The target was the flagellar assembly factor FliW from Planctomycetia, possibly a single domain of it: MLLNSRFLGELNCNDDQVVEFPTGMIGLSSYHQWALIEDPVDHRISWLQSVGSFEIALPLIRPKDEIEQYDVRVSPELLQPLQLADSDRLGVYSVVEAYGLNQICTNLRAPVLINLDRHLGVQVVTNDEQPMQLELIGFAVNFRKSA

We started from this 79-residue minibinder: SLSLLLSPDFQKVAKRIAEYFRERIRAFKELKKAYERLKKAGILTKEEEKAFEEILREMREFLRYFGPRMPEEDQKEIQ

The predicted pose of the binder on its target:
């Protein structure tokens, strides 16, 4: 299908790139269909482009690829929308946030989880009740430093 | 894991990401201001007030979870 994105330009997406989020995402609960697309310039970044809105897209990273001590726990109840079978691939993503080139972070507190085989997604909030999750949630990856 | 910070390619992506979040903040502020004006003028139905409040609640929730650090005055307005 053909999509237009304010941030990615014209996109030609296959049906298997479209992920259904039955409950949407935090602050975007009415947007249920999202195209999962690798950024054409930096493939470590993926985007969820809303199928229904030209102006709505979310940049993502896979925190396990970027953060050595990333460990997230999600209760099985919160995973039910994914309909995960034993052989299904689970994608775990976090939203990249930026206000300028010097303030680039990722929020580990609200991971985006995708069943890559059934094309179903859910965004869950890990809460403050577990200190290890708080450390991972509060961890900000500073994309500007130490190189 | 920090190699992203030095890539010229990532700098282009980061500019796009920053533009996105600045637009989300601006859209929230503009909608909130418009709603306050219309409510004060007394021209909204109860249904219209509920619709504005729901949209603003969702936008505020998004910015609280995914909003980058922003100037303190914008933070206060979103709280």
């Amino acid at each position: 299908m053909l999509l237009n994105s304010r941030f990615l330009g014209e996109l030609n997406c296959n049906d298997d790139q479209v992920v259904e989020f039955p409950t949407g995402m935090i602050g975007l609960s009415s947007y249920h269909q999202w195209a999962l697309i690798e950024d054409p310039v930096d493939h470590r970044i993926s985007w969820l482009q809303s199928v229904g809105s030209f102006e709505i897209a979310l940049p993502l990273i896979r925190p396990k690829d970027e953060i050595e001590q990333y460990d997230v726990r999600v209760s099985p109840e919160l995973l039910q929308p994914l309909q995960l079978a034993d052989s299904d691939r689970l994608g775990v993503y976090s939203v990249v946030e930026a206000y300028g080139l010097n303030q680039i972070c990722t929020n580990l507190r609200a991971p985006v989880l995708i069943n890559l085989d059934r094309h179903l997604g859910v965004q869950v909030v890990t809460n403050d009740e577990q200190p290890m999750q708080l450390e991972l949630i509060g961890f900000a990856v500073n994309f500007r430093k130490s190189a | 894991s920090l190699s992203l910070l030095l890539s010229p390619d990532f700098q282009k992506v980061a500019k796009r990401i920053a533009e996105y979040f600045r637009e989300r903040i601006r859209a929230f502020k503009e909608l909130k201001k418009a709603y306050e004006r219309l409510k004060k003028a007394g021209i909204l139905t109860k249904e219209e007030e509920k619709a504005f409040e729901e949209i603003l609640r969702e936008m505020r929730e998004f910015l609280r979870y995914f909003g980058p650090r922003m100037p303190e005055e914008d933070q206060k307005e979103i709280q």

Let's look at the site. The binder's first helix lay across the target's F7, I45, W47 and the stretch from E97 to Y99, while its second helix covered the target's I26 to S29 and reached V95 and Q123. Every structure and binding effect here was computed, and would take experiments to confirm. Each mutant was built on the best design so far, which we'll call the baseline.

## Position 65

For Y to E at position 65, the predicted outcome was a loss in binding. The tyrosine had rested against the target's I26, A110 and V125, its backbone hydrogen bonded to N107. The mutant could not be placed reliably, so we can only suspect that this greasy patch disfavored a charge.

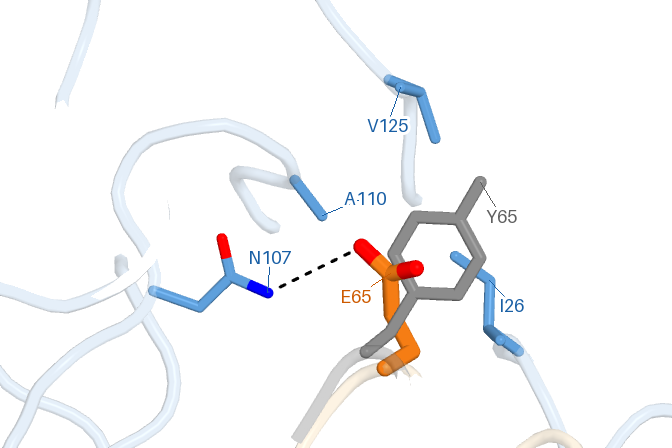
Y to E at position 65 near target I26, N107, A110 and V125, with the old side chain gray, the new one orange and the target's residues blue. Throughout, dashed lines are the polar contacts of just the one model drawn; the text follows the consensus of the predictions, so the two can differ.

## Position 23

For E to S at position 23, the model expected binding to rise. The glutamate had formed a salt bridge with the target's R6, whereas serine only grazed R6 and F7. Exposed salt bridges often earn little in water, and nearby the binder's R16 gained contact with the target's W47. This mutant became the baseline.

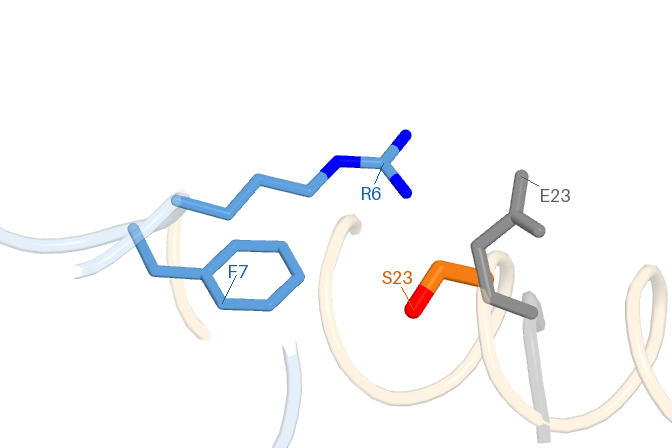
E to S at position 23, beside target R6 and F7.

## Position 66

With F to Q at position 66 in place, the binder was predicted to outperform the baseline. The ring had touched the target's I26, V95, E97 and N107. Glutamine instead hydrogen bonded to the backbone of I26 and to Q123, probably satisfying polar groups that a ring could only cover. The edit was carried forward.

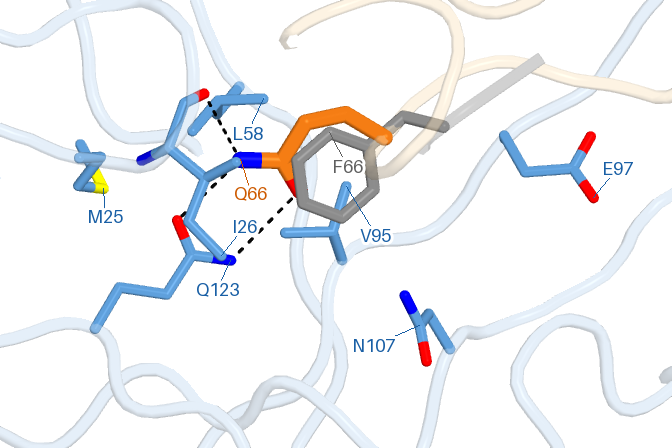
F to Q at position 66, among target I26, V95, E97, N107 and Q123.

## Position 20

With Y to W at position 20, the modelled binder gripped the target less well. Tryptophan kept the tyrosine's contact with the target's F7 and its hydrogen bond to the A57 backbone, and added I56 and L58. But the binder's I17 lost the target's E97, so the larger ring may have unsettled the helix.

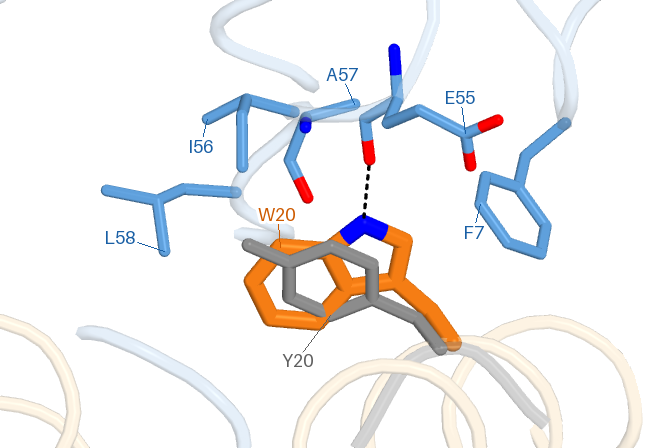
Y to W at position 20, with target F7, I56, A57 and L58.

## Positions 4, 13 and 65

Together, L to I at position 4, V to L at position 13 and Y to F at position 65 brought a predicted loss. Residue 4 moved from the target's R44 to G138, and residue 13 traded D39 and V41 for D42 and I104. Phenylalanine still touched the target's I26, but the backbone hydrogen bond to N107 was gone. No single edit could be blamed.

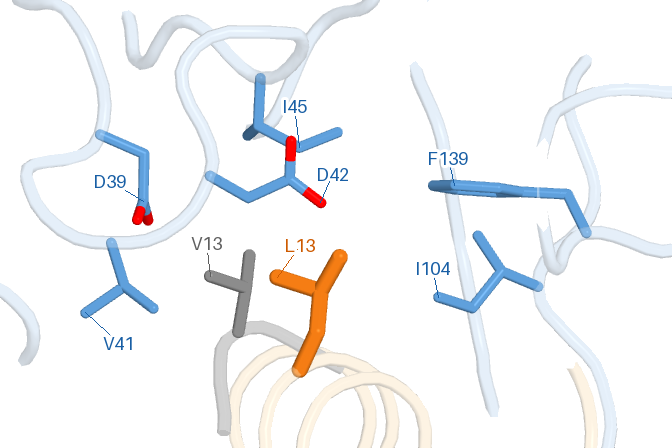
V to L at position 13, with target D39, V41, D42, I45 and I104.

## Positions 13, 61 and 69

For V to I at position 13, E to L at position 61 and R to P at position 69, the model expected binding to fall. Isoleucine left the target's D39, V41 and I45 for W47, leucine drew back from I26 and G27, and proline met C105 and Q133. The binder's R16 also lost its salt bridge to the target's D39, though we couldn't tell which edit cost most.

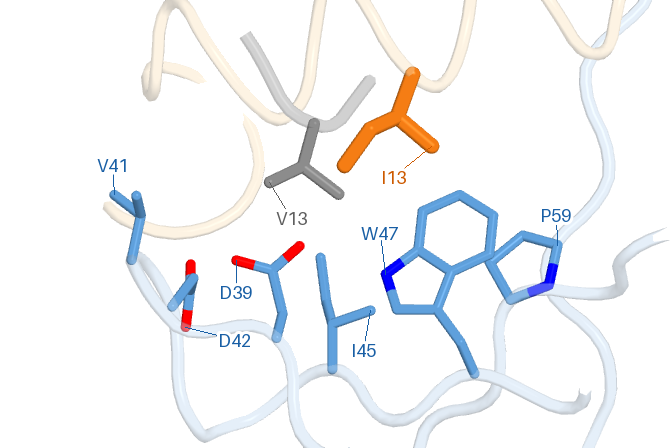
V to I at position 13, with target D39, V41, I45 and W47.

## Position 58

With E to Y at position 58 in place, the binder was predicted to fall far below the baseline. Glutamate had hydrogen bonded to the target's S29 and to the backbone at L28 and S29. Tyrosine merely brushed G27. A carboxylate suits backbone amides and serine hydroxyls, and the ring apparently offered no substitute.

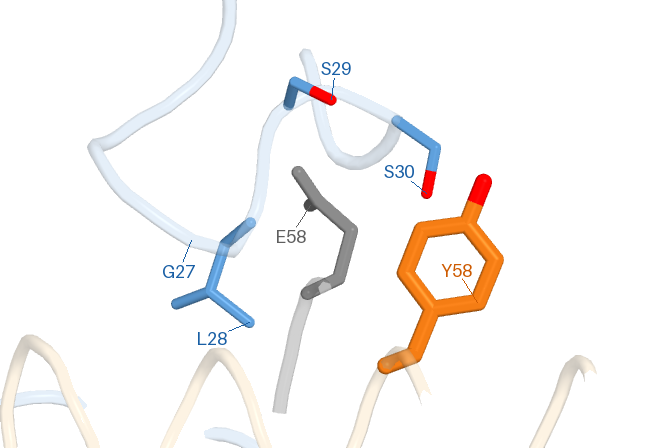
E to Y at position 58, beside target G27, L28 and S29.

## Position 21

With F to L at position 21, the predicted grip was much weaker. Phenylalanine had spanned the target's P59, V96 and E97, while leucine reached just E97 and A98. The binder's V13 also came away from the target's D39, V41 and I45, suggesting that the ring helped seat the whole helix.

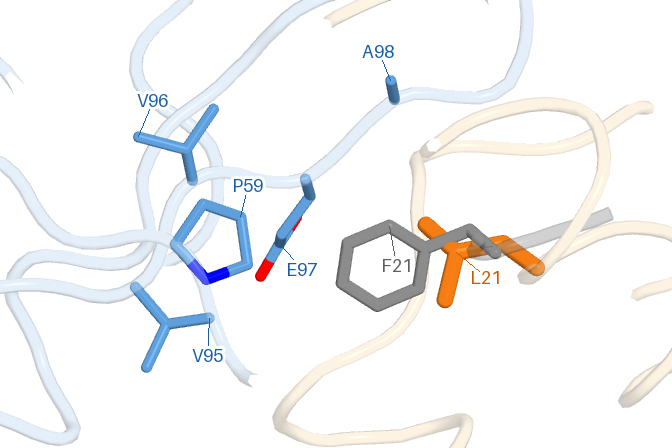
F to L at position 21, with target P59, V96, E97 and A98.

## Positions 3, 19 and 20

The computed outcome of S to A at position 3, E to N at position 19 and Y to K at position 20 was a large loss. Residues 3 and 19 gave up only faint contacts. Lysine formed a salt bridge with the target's E55, but lost the hydrogen bond to A57 and sat near the positive R6. That made it a plausible, though untested, culprit.

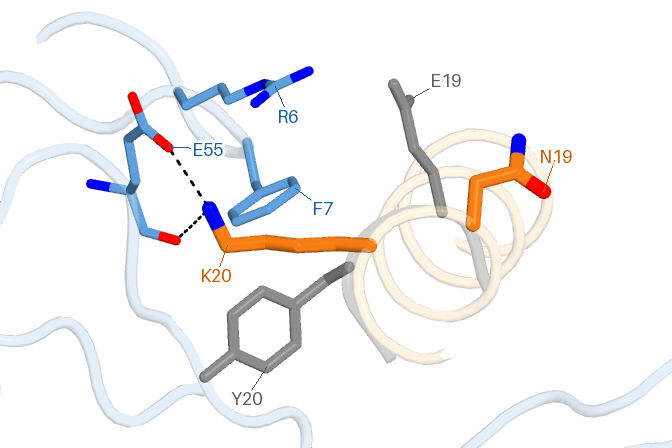
Y to K at position 20 and E to N at position 19 near target R6, F7 and E55, with the old binder laid onto the new pose.

## Position 18

For A to Y at position 18, the model expected binding to fall sharply. Both residues touched the target's A98 and Y99. However, the binder's R22 lost its hydrogen bond to the Y99 backbone, and its E61 left the target's I26 and G27. The ring probably acted as a wedge where only a methyl had been needed.

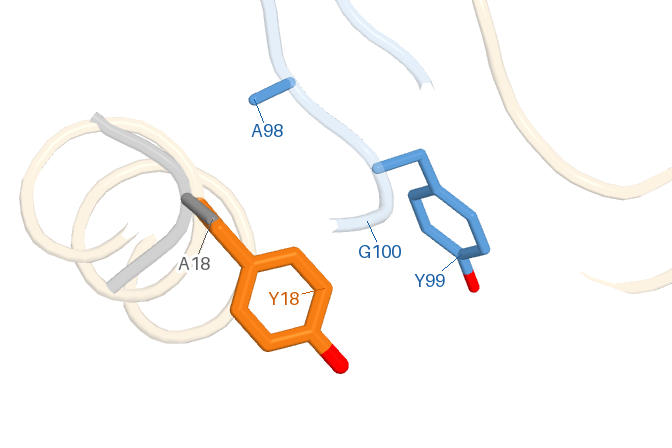
A to Y at position 18, against target A98, Y99 and G100.

## Position 61

With E to D at position 61 in place, the binder underperformed the baseline in the prediction. Glutamate had lain against the target's I26 and G27, which aspartate scarcely reached. The charge was unchanged, so length likely mattered.

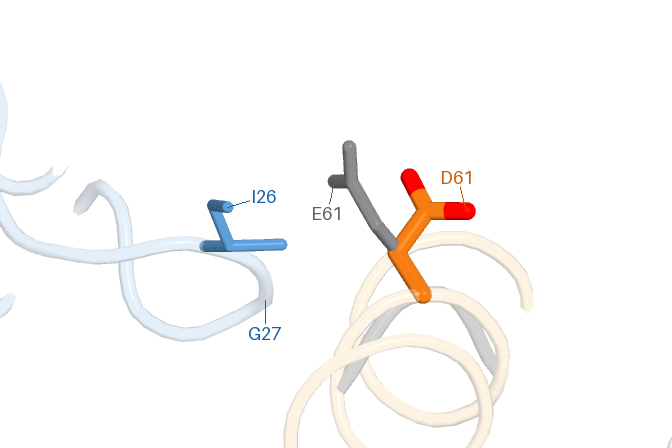
E to D at position 61, near target I26 and G27.

## Position 23 again

With S to Q at position 23, the binder was expected to hold the target less well. Glutamine replaced serine's light touch with a hydrogen bond to the target's R6. Like glutamate, then, it engaged R6 yet trailed serine, perhaps because pinning down long, flexible side chains cost more than it returned.

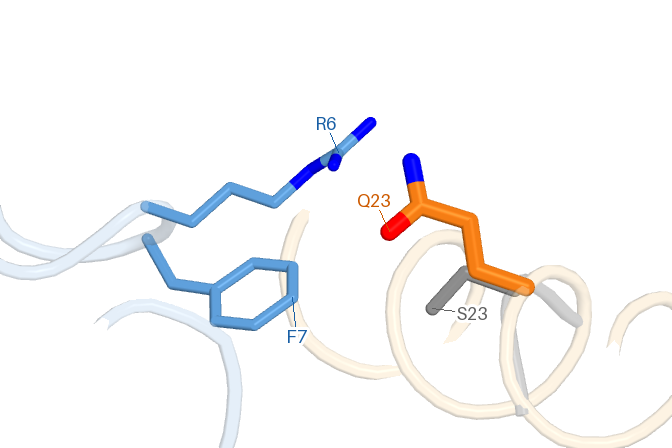
S to Q at position 23, beside target R6 and F7.

## Positions 20, 58 and 69

For Y to N at position 20, E to D at position 58 and R to P at position 69, the predicted outcome was an improvement. Asparagine kept the target's F7 and the hydrogen bond to the A57 backbone, and added W47. Aspartate preserved the hydrogen bonds to the target's S29, while proline, like arginine before it, made only glancing contact. We couldn't divide the credit, and all three edits entered the baseline.

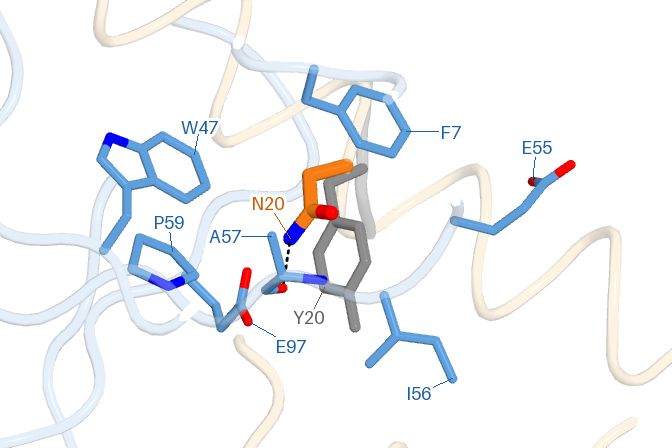
Y to N at position 20, with target F7, W47 and A57.

## Positions 20, 21 and 66

For N to Y at position 20, F to P at position 21 and Q to N at position 66, the model expected a steep fall in binding. Tyrosine did not retain the hydrogen bond to the target's A57, and proline gave up the ring's contacts with E97, A98 and Y99. Residue 66 kept its hydrogen bonds. Proline disrupts helices and was the natural suspect, although its effect wasn't isolated.

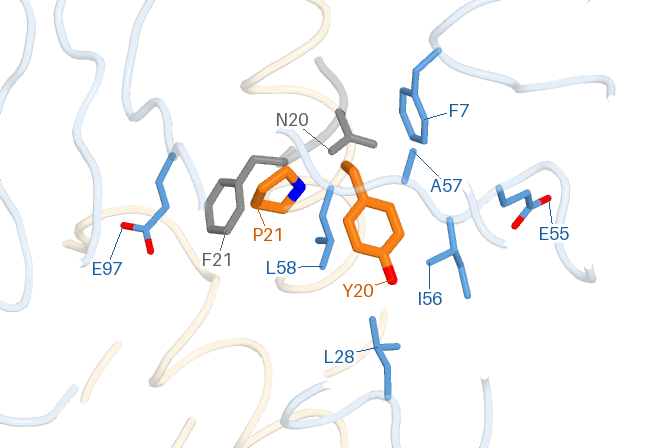
N to Y at position 20 and F to P at position 21, with target F7, I56, A57, L58 and E97.

## Position 20 again

With N to F at position 20 in place, the binder was predicted to trail the baseline. The ring spread over the target's I56 through P59, but gave up W47 and the hydrogen bond to the A57 backbone. As with tryptophan, touching more surface evidently wasn't enough.

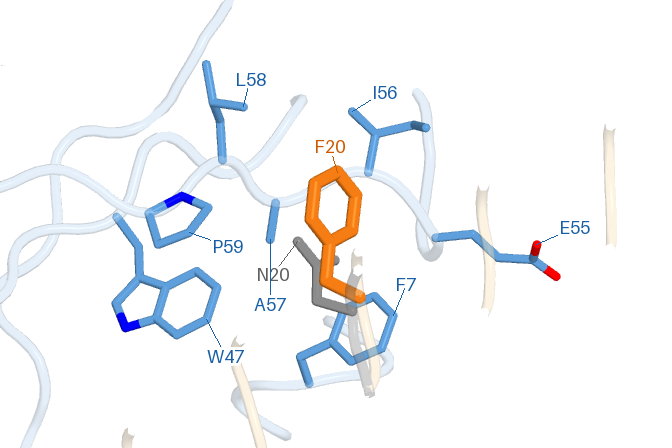
N to F at position 20, with target F7, W47 and I56 through P59.

## Position 62

With F to E at position 62, the modelled grip was far worse. Phenylalanine had covered the target's G27, L28 and L58. Glutamate lost L58 and brought a negative charge close to the target's E97, so lost hydrophobic contact and repulsion probably both contributed.

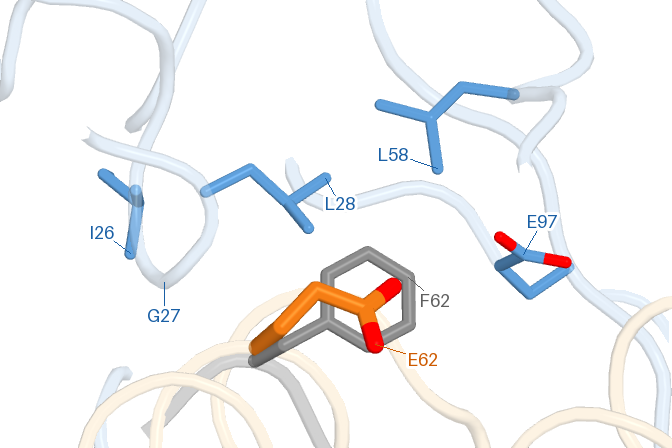
F to E at position 62, among target G27, L28, L58 and E97.

## The design and the target

The best design carried N20, S23, D58, Q66 and P69, and was predicted to bind far better than the start, with a confidently modelled interface: SLSLLLSPDFQKVAKRIAENFRSRIRAFKELKKAYERLKKAGILTKEEEKAFEEILRDMREFLRYQGPPMPEEDQKEIQ

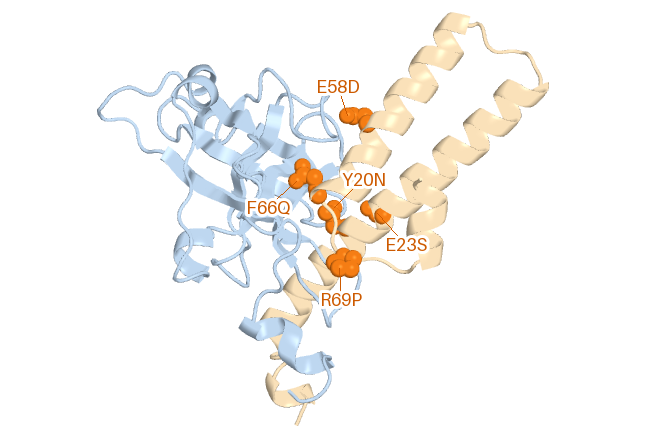
The whole final complex, with the target pale blue, the binder pale orange and side chains that differ from the start as orange spheres.

So what did this target want? The predictions favored phenylalanine at binder position 21, against the target's E97 to Y99, and at 62, against L28 and L58, with tyrosine at 65 over I26. Between those rings they favored well-placed polar groups: glutamine at 66 for the target's I26 backbone and Q123, a carboxylate at 58 for S29, and asparagine over phenylalanine at 20 for the A57 backbone. Binder positions 18 and 23 did best small, and 61 with glutamate's reach. Valine stayed at 13, though its replacements were only tried alongside other edits.

The predictions argued against extra bulk at 18, 20 and 58, a smaller side chain at 21, and acids in place of the rings at 62 and 65. They also gave no reason to chase the target's R6 with a long side chain from position 23.